# Refining an antibody against a DGC domain protein

A glutamine at the end of the target's last helix is the landmark of this site, where the starting antibody meets it with both loop and framework residues. The target is a bacterial DGC domain containing protein, and the binder is an Fv made of VH and VL.

Target sequence: MSTNKIGVIACSGEECLGGTISRLAVRKTMEELRPGTTTTLCLPLFIAGDGGEREFAEKYPTIAVDGCSKCCAKRAIEKYSNAVAGSVDIAQIIGLEAALGNPLSTRYLTAEHLELVNKTAAEICKIYDDIEAQQS

Starting design: VH: QVQLVQSGAEVKKPGASVKVSCKAFGYTFTDHNMHWVRQAPGQGLEWVGWISPLDGNTNYAQKFQGRVTMTRDTSISTAYMELSRLRSDDTAVYYCARQSYNLPILEIWGQGTMVTVSS VL: DIQMTQSPSSVSASVGDRVTIACRASESIVYWFNWYQQRPGKAPQLLIYAASRLQSGVPSRFSGSGSGTDFTLTINSLQPEDFATYYCQQWDGKTWTFGGGTKLEIK

A model of the two together, with the target as the first chain:
């Protein structure tokens, strides 16, 4: 049984579709697809200077999941801790214009939106699996 | 076509500084961290550091901390590495290398710039 | 800091041979392990990433394996263009560390 942990940190964007997809994809990853060995980080707490959040990203591989090309989660980790172990940029998956589209209500998700969440979570898992395979 | 084109060879005296440029073509410059890696004659590869062209954030190998400064000019898609207080053992080929946007891998390399430090 | 030790430091081999290059990390790899190829007079090129995945355009005669501290690069049926120096590389979240290199020479 692996004792290693891999962090997954979502964009905190509330104003665009990519932000919503990033948060839902991170939750799906840690709760359904790779439970027990994934841990999410709180981006606002990380930026505010919390030692625990920053120390985790220094000690464990962390995947940034960003809703758009501004890459706020990636940049925060790299500025205050370490370079990210991997990055998922939803703008690279669906295009920048779509990623900056209207935010989703989590109460009224469509099947199309859920498919984007699944696609994004699959990208997170590909990076996760590559990191895990290199470990003993 | 994606490529990195570096400035020409430099000859410097000990104690001087050198600034090497790396111009990016064929991709969105701010999407990818830029690394610098050096190789002394007949020796292996040694990582110097990286810069984020997006926000200018840098990370330097401990050996070069205090002597290296990495900068960029996004208007001309160019990264720079400046190494100060040069010594004879800084003689090397200096490469820029583009990191993948999503993985920590160096996928595109410049042609290299020979920097010779001799008295 | 993690040290990367490659063996052998050089190999002499013939076209068609199978060659195996080893890389040992001083600490177990937790983040990323890669292989680079450098042909004489050229810049390095990424060959294998994530220990075992071939970079686009790399022939299938190349393979990588290993985890933890012990990694290998294998070239099946060596070709003339494979005579180069091979570097392993790890990243530990802070520092990018290369092995000392293995020079593959024609016999």
């Amino acid at each position: 049984m692996s004792t290693n942990k891999i962090g997954v940190i979502a964009c905190s964007g509330e104003e665009c579709l990519g932000g919503t997809i990033s948060r839902l994809a991170v939750r799906k990853t840690m709760e359904e697809l790779r439970p027990g060995t994934t841990t999410t980080l709180c981006l606002p707490l990380f930026i505010a200077g919390d030692g625990g959040e920053r120390e985790f990203a220094e000690k464990y591989p962390t995947i940034a999941v960003d809703g758009c090309s501004k890459c706020c989660a990636k940049r925060a980790i790299e500025k205050y801790s370490n370079a990210v172990a991997g990055s998922v940029d939803i703008a690279q998956i669906i295009g920048l214009e779509a990623a900056l589209g209207n935010p989703l209500s989590t109460r009224y998700l469509t099947a199309e939106h859920l498919e984007l969440v699944n696609k994004t979570a699959a990208e997170i898992c590909k990076i996760y699996d590559d990191i895990e395979a290199q470990q003993s | 076509q994606v490529q990195l084109v570096q400035s020409g060879a430099e000859v410097k005296k000990p104690g001087a500084s050198v600034k090497v440029s790396c111009k990016a073509f064929g991709y969105t410059f701010t999407d990818h961290n830029m690394h610098w890696v050096r190789q002394a004659p007949g020796q292996g590869l040694e990582w110097v550091g990286w810069i984020s062209p997006l926000d200018g954030n840098t990370n330097y190998a401990q050996k070069f901390q205090g002597r290296v400064t990495m900068t960029r000019d996004t208007s001309i898609s160019t990264a720079y590495m400046e190494l100060s207080r040069l010594r004879s053992d800084d003689t090397a080929v200096y490469y820029c290398a583009r990191q993948s946007y999503n993985l920590p891998i160096l996928e595109i390399w410049g042609q290299g710039t020979m920097v010779t430090v001799s008295s | 800091d993690i040290q990367m030790t490659q063996s052998p430091s050089s190999v002499s081999a013939s076209v068609g041979d199978r060659v195996t290059i080893a890389c040992r990390a001083s600490e177990s790899i937790v983040y990323w392990f890669n292989w680079y190829q450098q042909r004489p007079g050229k810049a390095p090129q990424l060959l294998i990433y994530a220990a075992s995945r071939l970079q686009s355009g790399v022939p299938s005669r190349f393979s990588g394996s290993g985890s933890g501290t012990d990694f290998t690069l294998t070239i099946n049926s060596l070709q003339p263009e494979d005579f180069a120096t091979y570097y392993c590389q790890q990243w530990d979240g802070k520092t990018w560390t290369f092995g000392g290199g293995t020079k593959l020479e024609i016999k």

All structures and effects on binding are computed, and none has been tested by experiment. Numbering is sequential along each chain. Binder residues carry VH or VL, and unprefixed residues belong to the target.

## Trial 1

VH N57V, VH L103N and VL W32F are made together. VH N57 hydrogen bonds to the E78 backbone, VH L103 rests on I127, and VL W32 bonds to the A85 backbone while covering D130 and I131.

The variant is expected to be a much weaker binder than the starting design, which remains the running best. No reliable complex emerges. Phenylalanine lacks tryptophan's ring NH, and asparagine is a poor partner for isoleucine, so either may contribute.

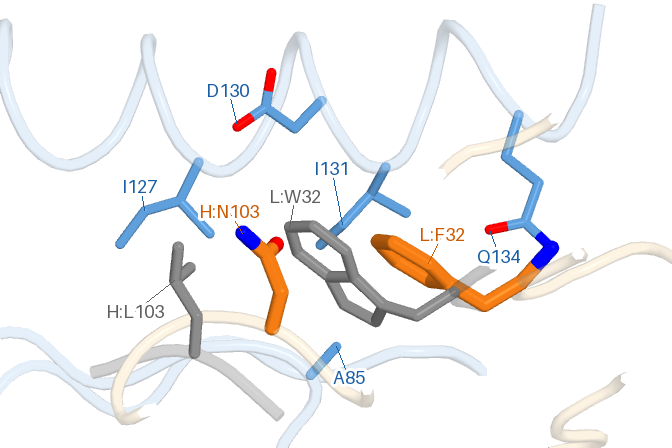
VL W32F and VH L103N near A85, I127, D130 and I131, with old side chains gray, new ones orange and target residues blue. In every panel, a dashed line is a polar contact in that particular model; only those that persist from model to model count as bonds in the text.

## Trial 2

VH N57G, VL R53Y and VL W91Y replace residues that respectively bond to the E78 backbone, form a salt bridge with D130, and lie across A83, V84 and A85.

Together they are expected to reduce affinity sharply. The binding geometry is uncertain, but losing the positive charge beside D130 is one plausible cost.

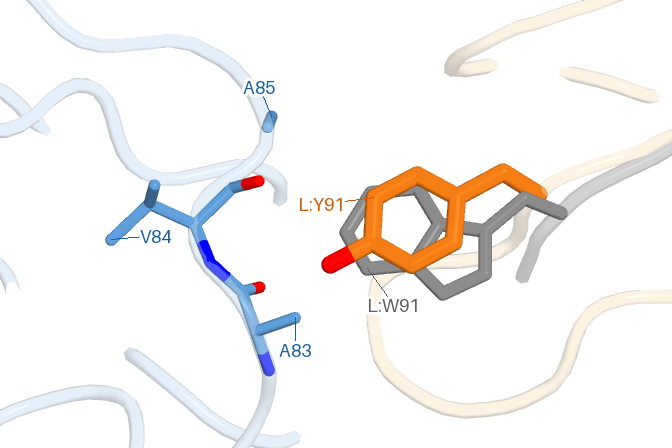
VL W91Y, overlaid on the earlier design's pose, with A83, V84 and A85.

## Trial 3

VH D55W replaces the salt bridge partner of R75, and VL K94T replaces a lysine that only grazes N82.

A much weaker binder is expected, and it cannot be placed dependably. Tryptophan is bulky and cannot balance the charge of R75, which may explain the loss.

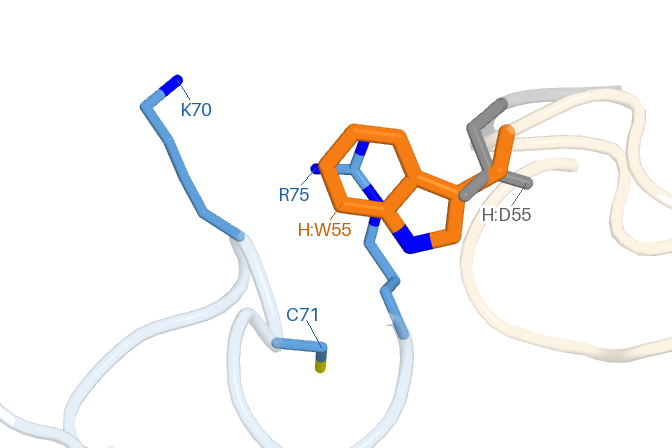
VH D55W, overlaid on the earlier design's pose, with K70, C71 and R75.

## Trial 4

VL A50G and VL R53Y alter residues that both press against D130, the arginine also pairing with its charge.

The pair is expected to reduce affinity. VL Y53 still touches D130 and hydrogen bonds to it, VL G50 merely brushes Q134, and VL W32 gains packing on Q134. A neutral hydrogen bond probably does not repay the lost salt bridge and methyl contact.

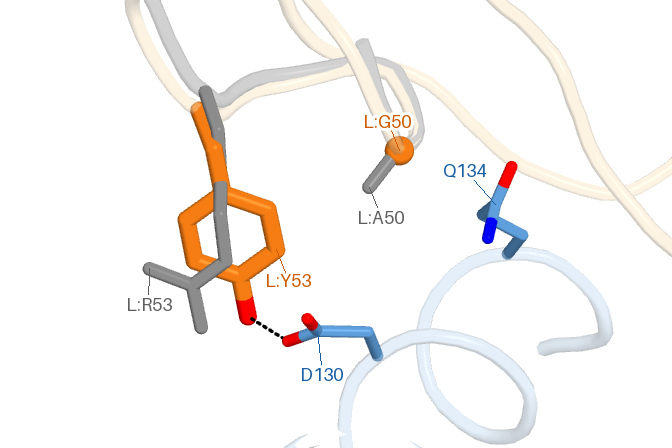
VL R53Y and VL A50G beside D130 and Q134.

## Trial 5

VL R53Y, at the D130 salt bridge, now accompanies VH D31P and VH Y101S. VH D31 scarcely reaches Q92, whereas VH Y101 leans on it and bonds to K74 through its own backbone.

Affinity is expected to fall steeply. With no trustworthy structure, the missing ring, the missing charge and proline's backbone constraint are all possible causes.

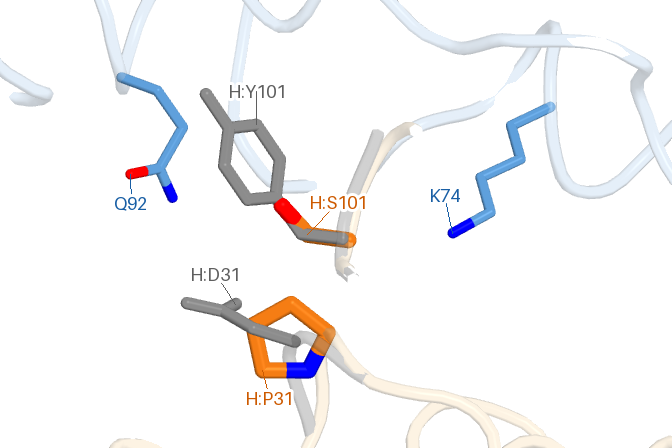
VH Y101S and VH D31P, overlaid on the earlier design's pose, with K74 and Q92.

## Trial 6

The substitutions are VL I29F, VL D92N and VL W96Y. VL I29 lightly touches Q134 and Q135, and the other two make no lasting target contact.

This combination is expected to enhance affinity and becomes the running best. None of the new side chains steadily contacts the target. VL W32 gains packing on Q134, while VL V30 loses its P61 contact and its bond to Q135. These contacts do not clearly explain the gain, which may come from reshaped loops.

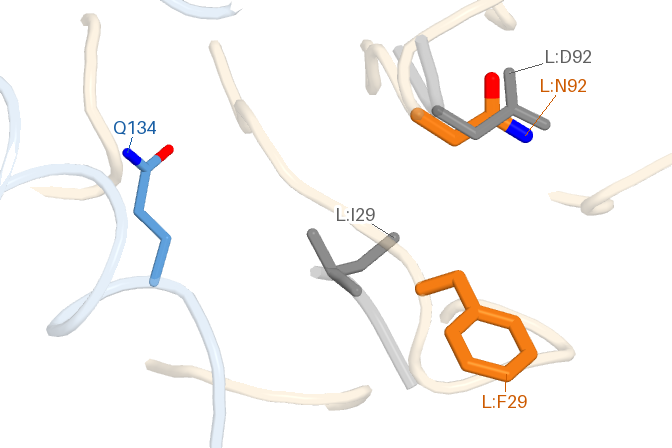
VL I29F and VL D92N with Q134.

## Trial 7

VL Y31K and VL F33W both lie in CDR-L1. In the running best, VL Y31 bonds to the K59 backbone and rests on P61, and the VL F33 backbone bonds to Q134.

The result is expected to be a far weaker binder, and its placement is unresolved. Lysine may be repelled by K59, or the larger tryptophan may distort the loop.

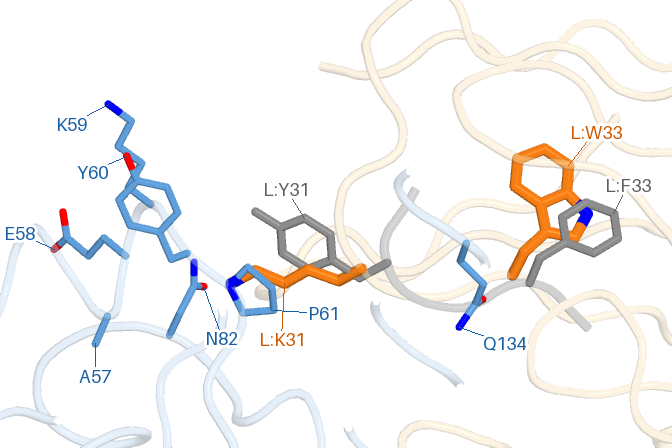
VL Y31K and VL F33W near K59, Y60, P61 and Q134.

## Trial 8

VH D31S and VH Y101R replace residues that now respectively hydrogen bond to and lean on Q92. VL Y31P removes the ring beside K59 and P61.

Affinity is expected to stay about the same, and the running best is kept. VH S31 lets go of Q92, but VH R101 retains it and forms a salt bridge with D89. The VL P31 backbone bonds to Q134, and contacts with R75, A85 and S87 are added elsewhere. Gains and losses plausibly cancel.

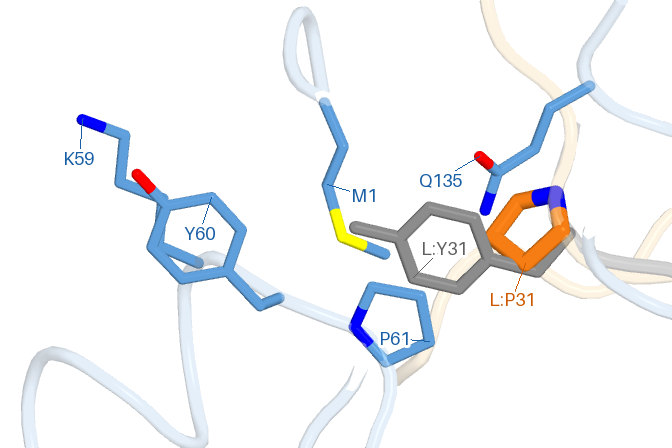
VL Y31P with K59, Y60, P61 and Q135.

## Trial 9

VL V30L changes a residue at the fringe of Q134 and Q135. VL A50Y and VL R53G change the alanine against D130 and the arginine paired with it.

These substitutions are expected to reduce affinity greatly. No convincing complex forms in the model. Glycine cannot make the salt bridge, and tyrosine may crowd the space that alanine fills.

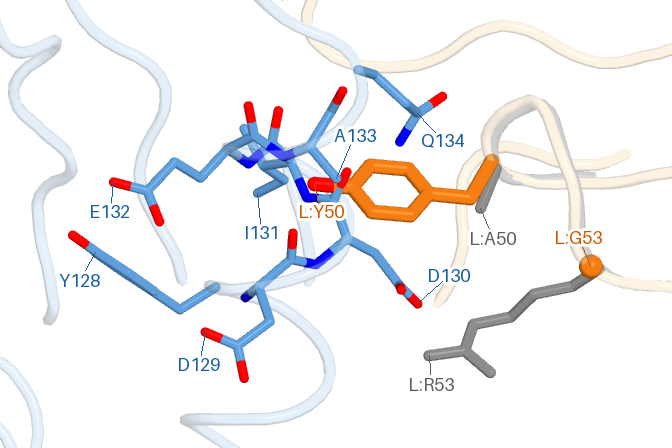
VL A50Y and VL R53G, overlaid on the earlier design's pose, with Y128 through Q134.

## Trial 10

VH L103K, VL Y31M and VL W32Y replace the leucine on I127, the tyrosine beside K59 and P61, and the tryptophan linking A85 to D130, I131 and Q134.

A weaker binder is expected. VH K103 leaves I127, VL Y32 keeps only Q134, and VH W50 loses E78, although VL M31 lies against Y60 and P61 and makes a backbone bond to Q135. Thinner packing along the target's last helix is a likely cause.

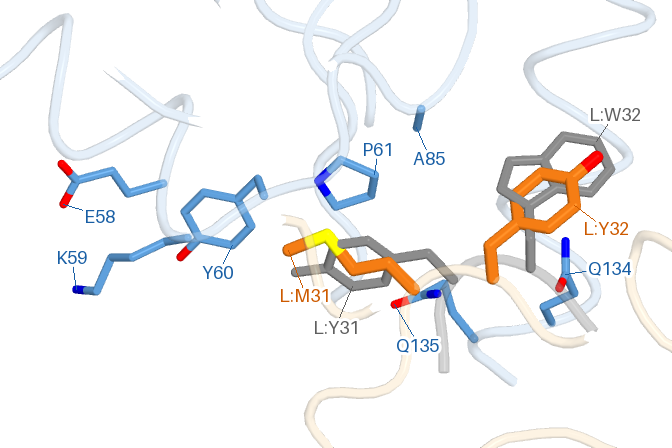
VL Y31M and VL W32Y near Y60, P61, A85, Q134 and Q135.

## Trial 11

VH N102H and VL F33Y alter residues whose backbones bond to S87 and Q134, respectively. VL R53E reverses the charge facing D130.

Expected affinity drops substantially, and the new contacts cannot be assigned. Repulsion between the glutamate and D130 is a reasonable suspect.

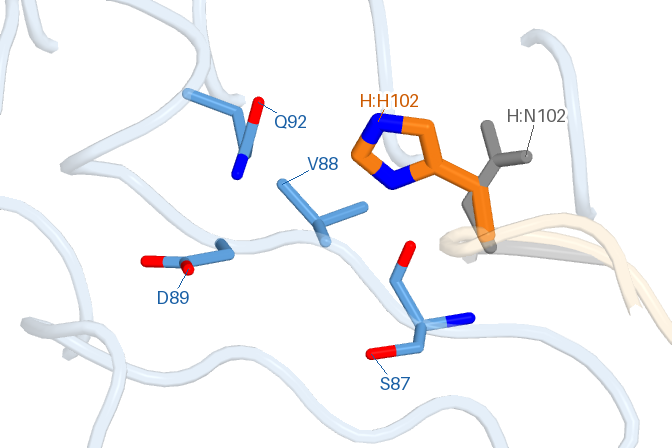
VH N102H with S87, V88, D89 and Q92.

## Trial 12

VH D31L, VH W50K and VH D55W act on the hydrogen bond to Q92, the packing on E78 and the salt bridge with R75.

The variant is expected to be a much weaker binder. VH L31 and VH K50 find no stable partner, VH W55 touches R75 without pairing with its charge, and VL W32 loses its bond to A85. The losses probably add up, and lysine near E78 evidently does not guarantee a salt bridge.

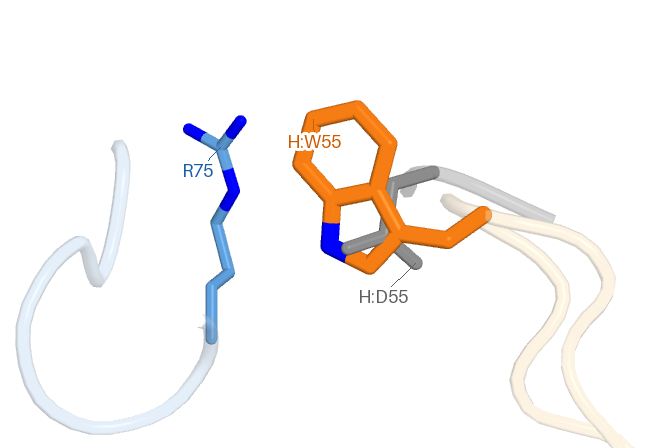
VH D55W beside R75.

## Trial 13

VL Y31W enlarges the ring that rests on P61 and bonds to the K59 backbone. VL T95S changes a residue with no persistent target contact.

The pair is expected to enhance affinity and is carried forward. VL W31 spreads across K59, Y60 and P61, while VH D55 adds packing on R75 and VL W32 loses D130. The broader ring may more than repay the lost hydrogen bond, though an indirect effect of VL S95 is also possible.

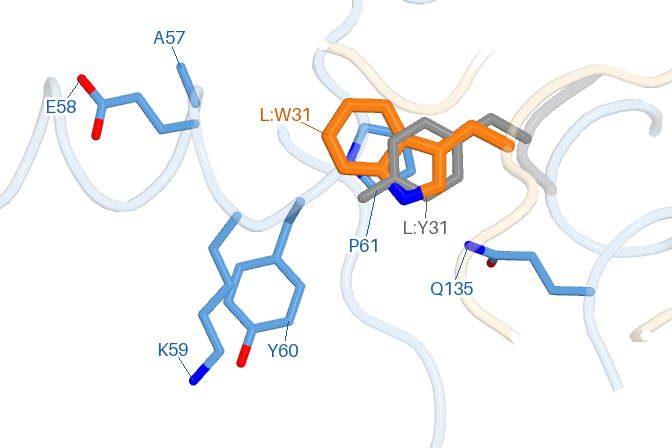
VL Y31W with K59, Y60, P61 and Q135.

## Trial 14

VH N102Q lengthens a residue whose backbone pairs with that of S87. VL W31Y restores tyrosine where tryptophan covers K59 through P61, and VL W91F shrinks the ring over A83 through A85.

A stronger binder is expected, and it becomes the running best. VH Q102 keeps the backbone bond and also packs against S87, while VL F91 covers the same residues as before. VL Y31 rests on Y60 and P61, with its backbone bonded to Q134. VH Y101 gains a hydrogen bond to D89 and VL W32 regains D130, but VH N33 and VH N57 lose their bonds to E78. A closer fit along the strand from S87 to D89 may outweigh those losses.

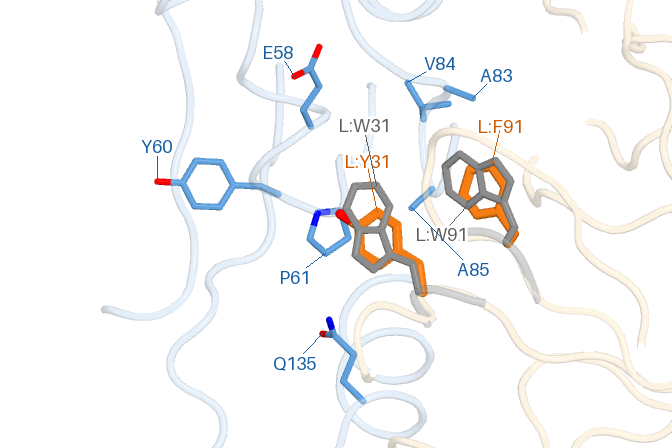
VL W31Y and VL W91F near Y60, P61, A83, V84 and A85.

## The final design

The trial 14 design is the best overall and is expected to be a much stronger binder than the start. It carries VH N102Q together with VL I29F, VL W91F, VL D92N, VL T95S and VL W96Y.

Final design: VH: QVQLVQSGAEVKKPGASVKVSCKAFGYTFTDHNMHWVRQAPGQGLEWVGWISPLDGNTNYAQKFQGRVTMTRDTSISTAYMELSRLRSDDTAVYYCARQSYQLPILEIWGQGTMVTVSS VL: DIQMTQSPSSVSASVGDRVTIACRASESFVYWFNWYQQRPGKAPQLLIYAASRLQSGVPSRFSGSGSGTDFTLTINSLQPEDFATYYCQQFNGKSYTFGGGTKLEIK

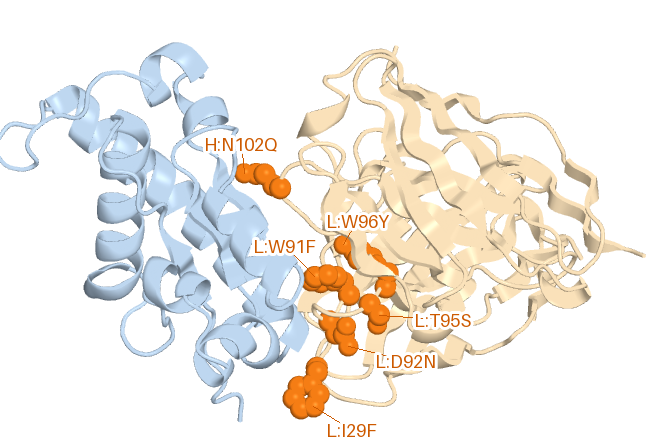
The final complex, with the target pale blue, the binder pale orange and side chains that differ from the start as orange spheres.

## What this target wants from a binder

Every trial combines substitutions, so preferences at single positions are inferences. Along the target's last helix, the predictions favor tryptophan at VL 32, spanning A85 and I131, and a hydrophobic leucine at VH 103 against I127. D130 appears best served by a small alanine at VL 50 and a positive arginine at VL 53. Q134 is held largely by backbone hydrogen bonds from VL Y31, VL F33 and VL G68.

Elsewhere, the predictions favor aspartate at VH 55 opposite R75, tryptophan at VH 50 against E78, and tyrosine and glutamine at VH 101 and VH 102 along the strand. Phenylalanine or tryptophan at VL 91 covers the nonpolar stretch from A83 to A85. Tyrosine or tryptophan at VL 31 suits Y60 and P61, although proline is tolerated in one combination.

The predictions disfavor combinations that remove the salt bridge to R75 or D130, shrink VL W32, enlarge VL F33, or put a polar side chain at VH 103.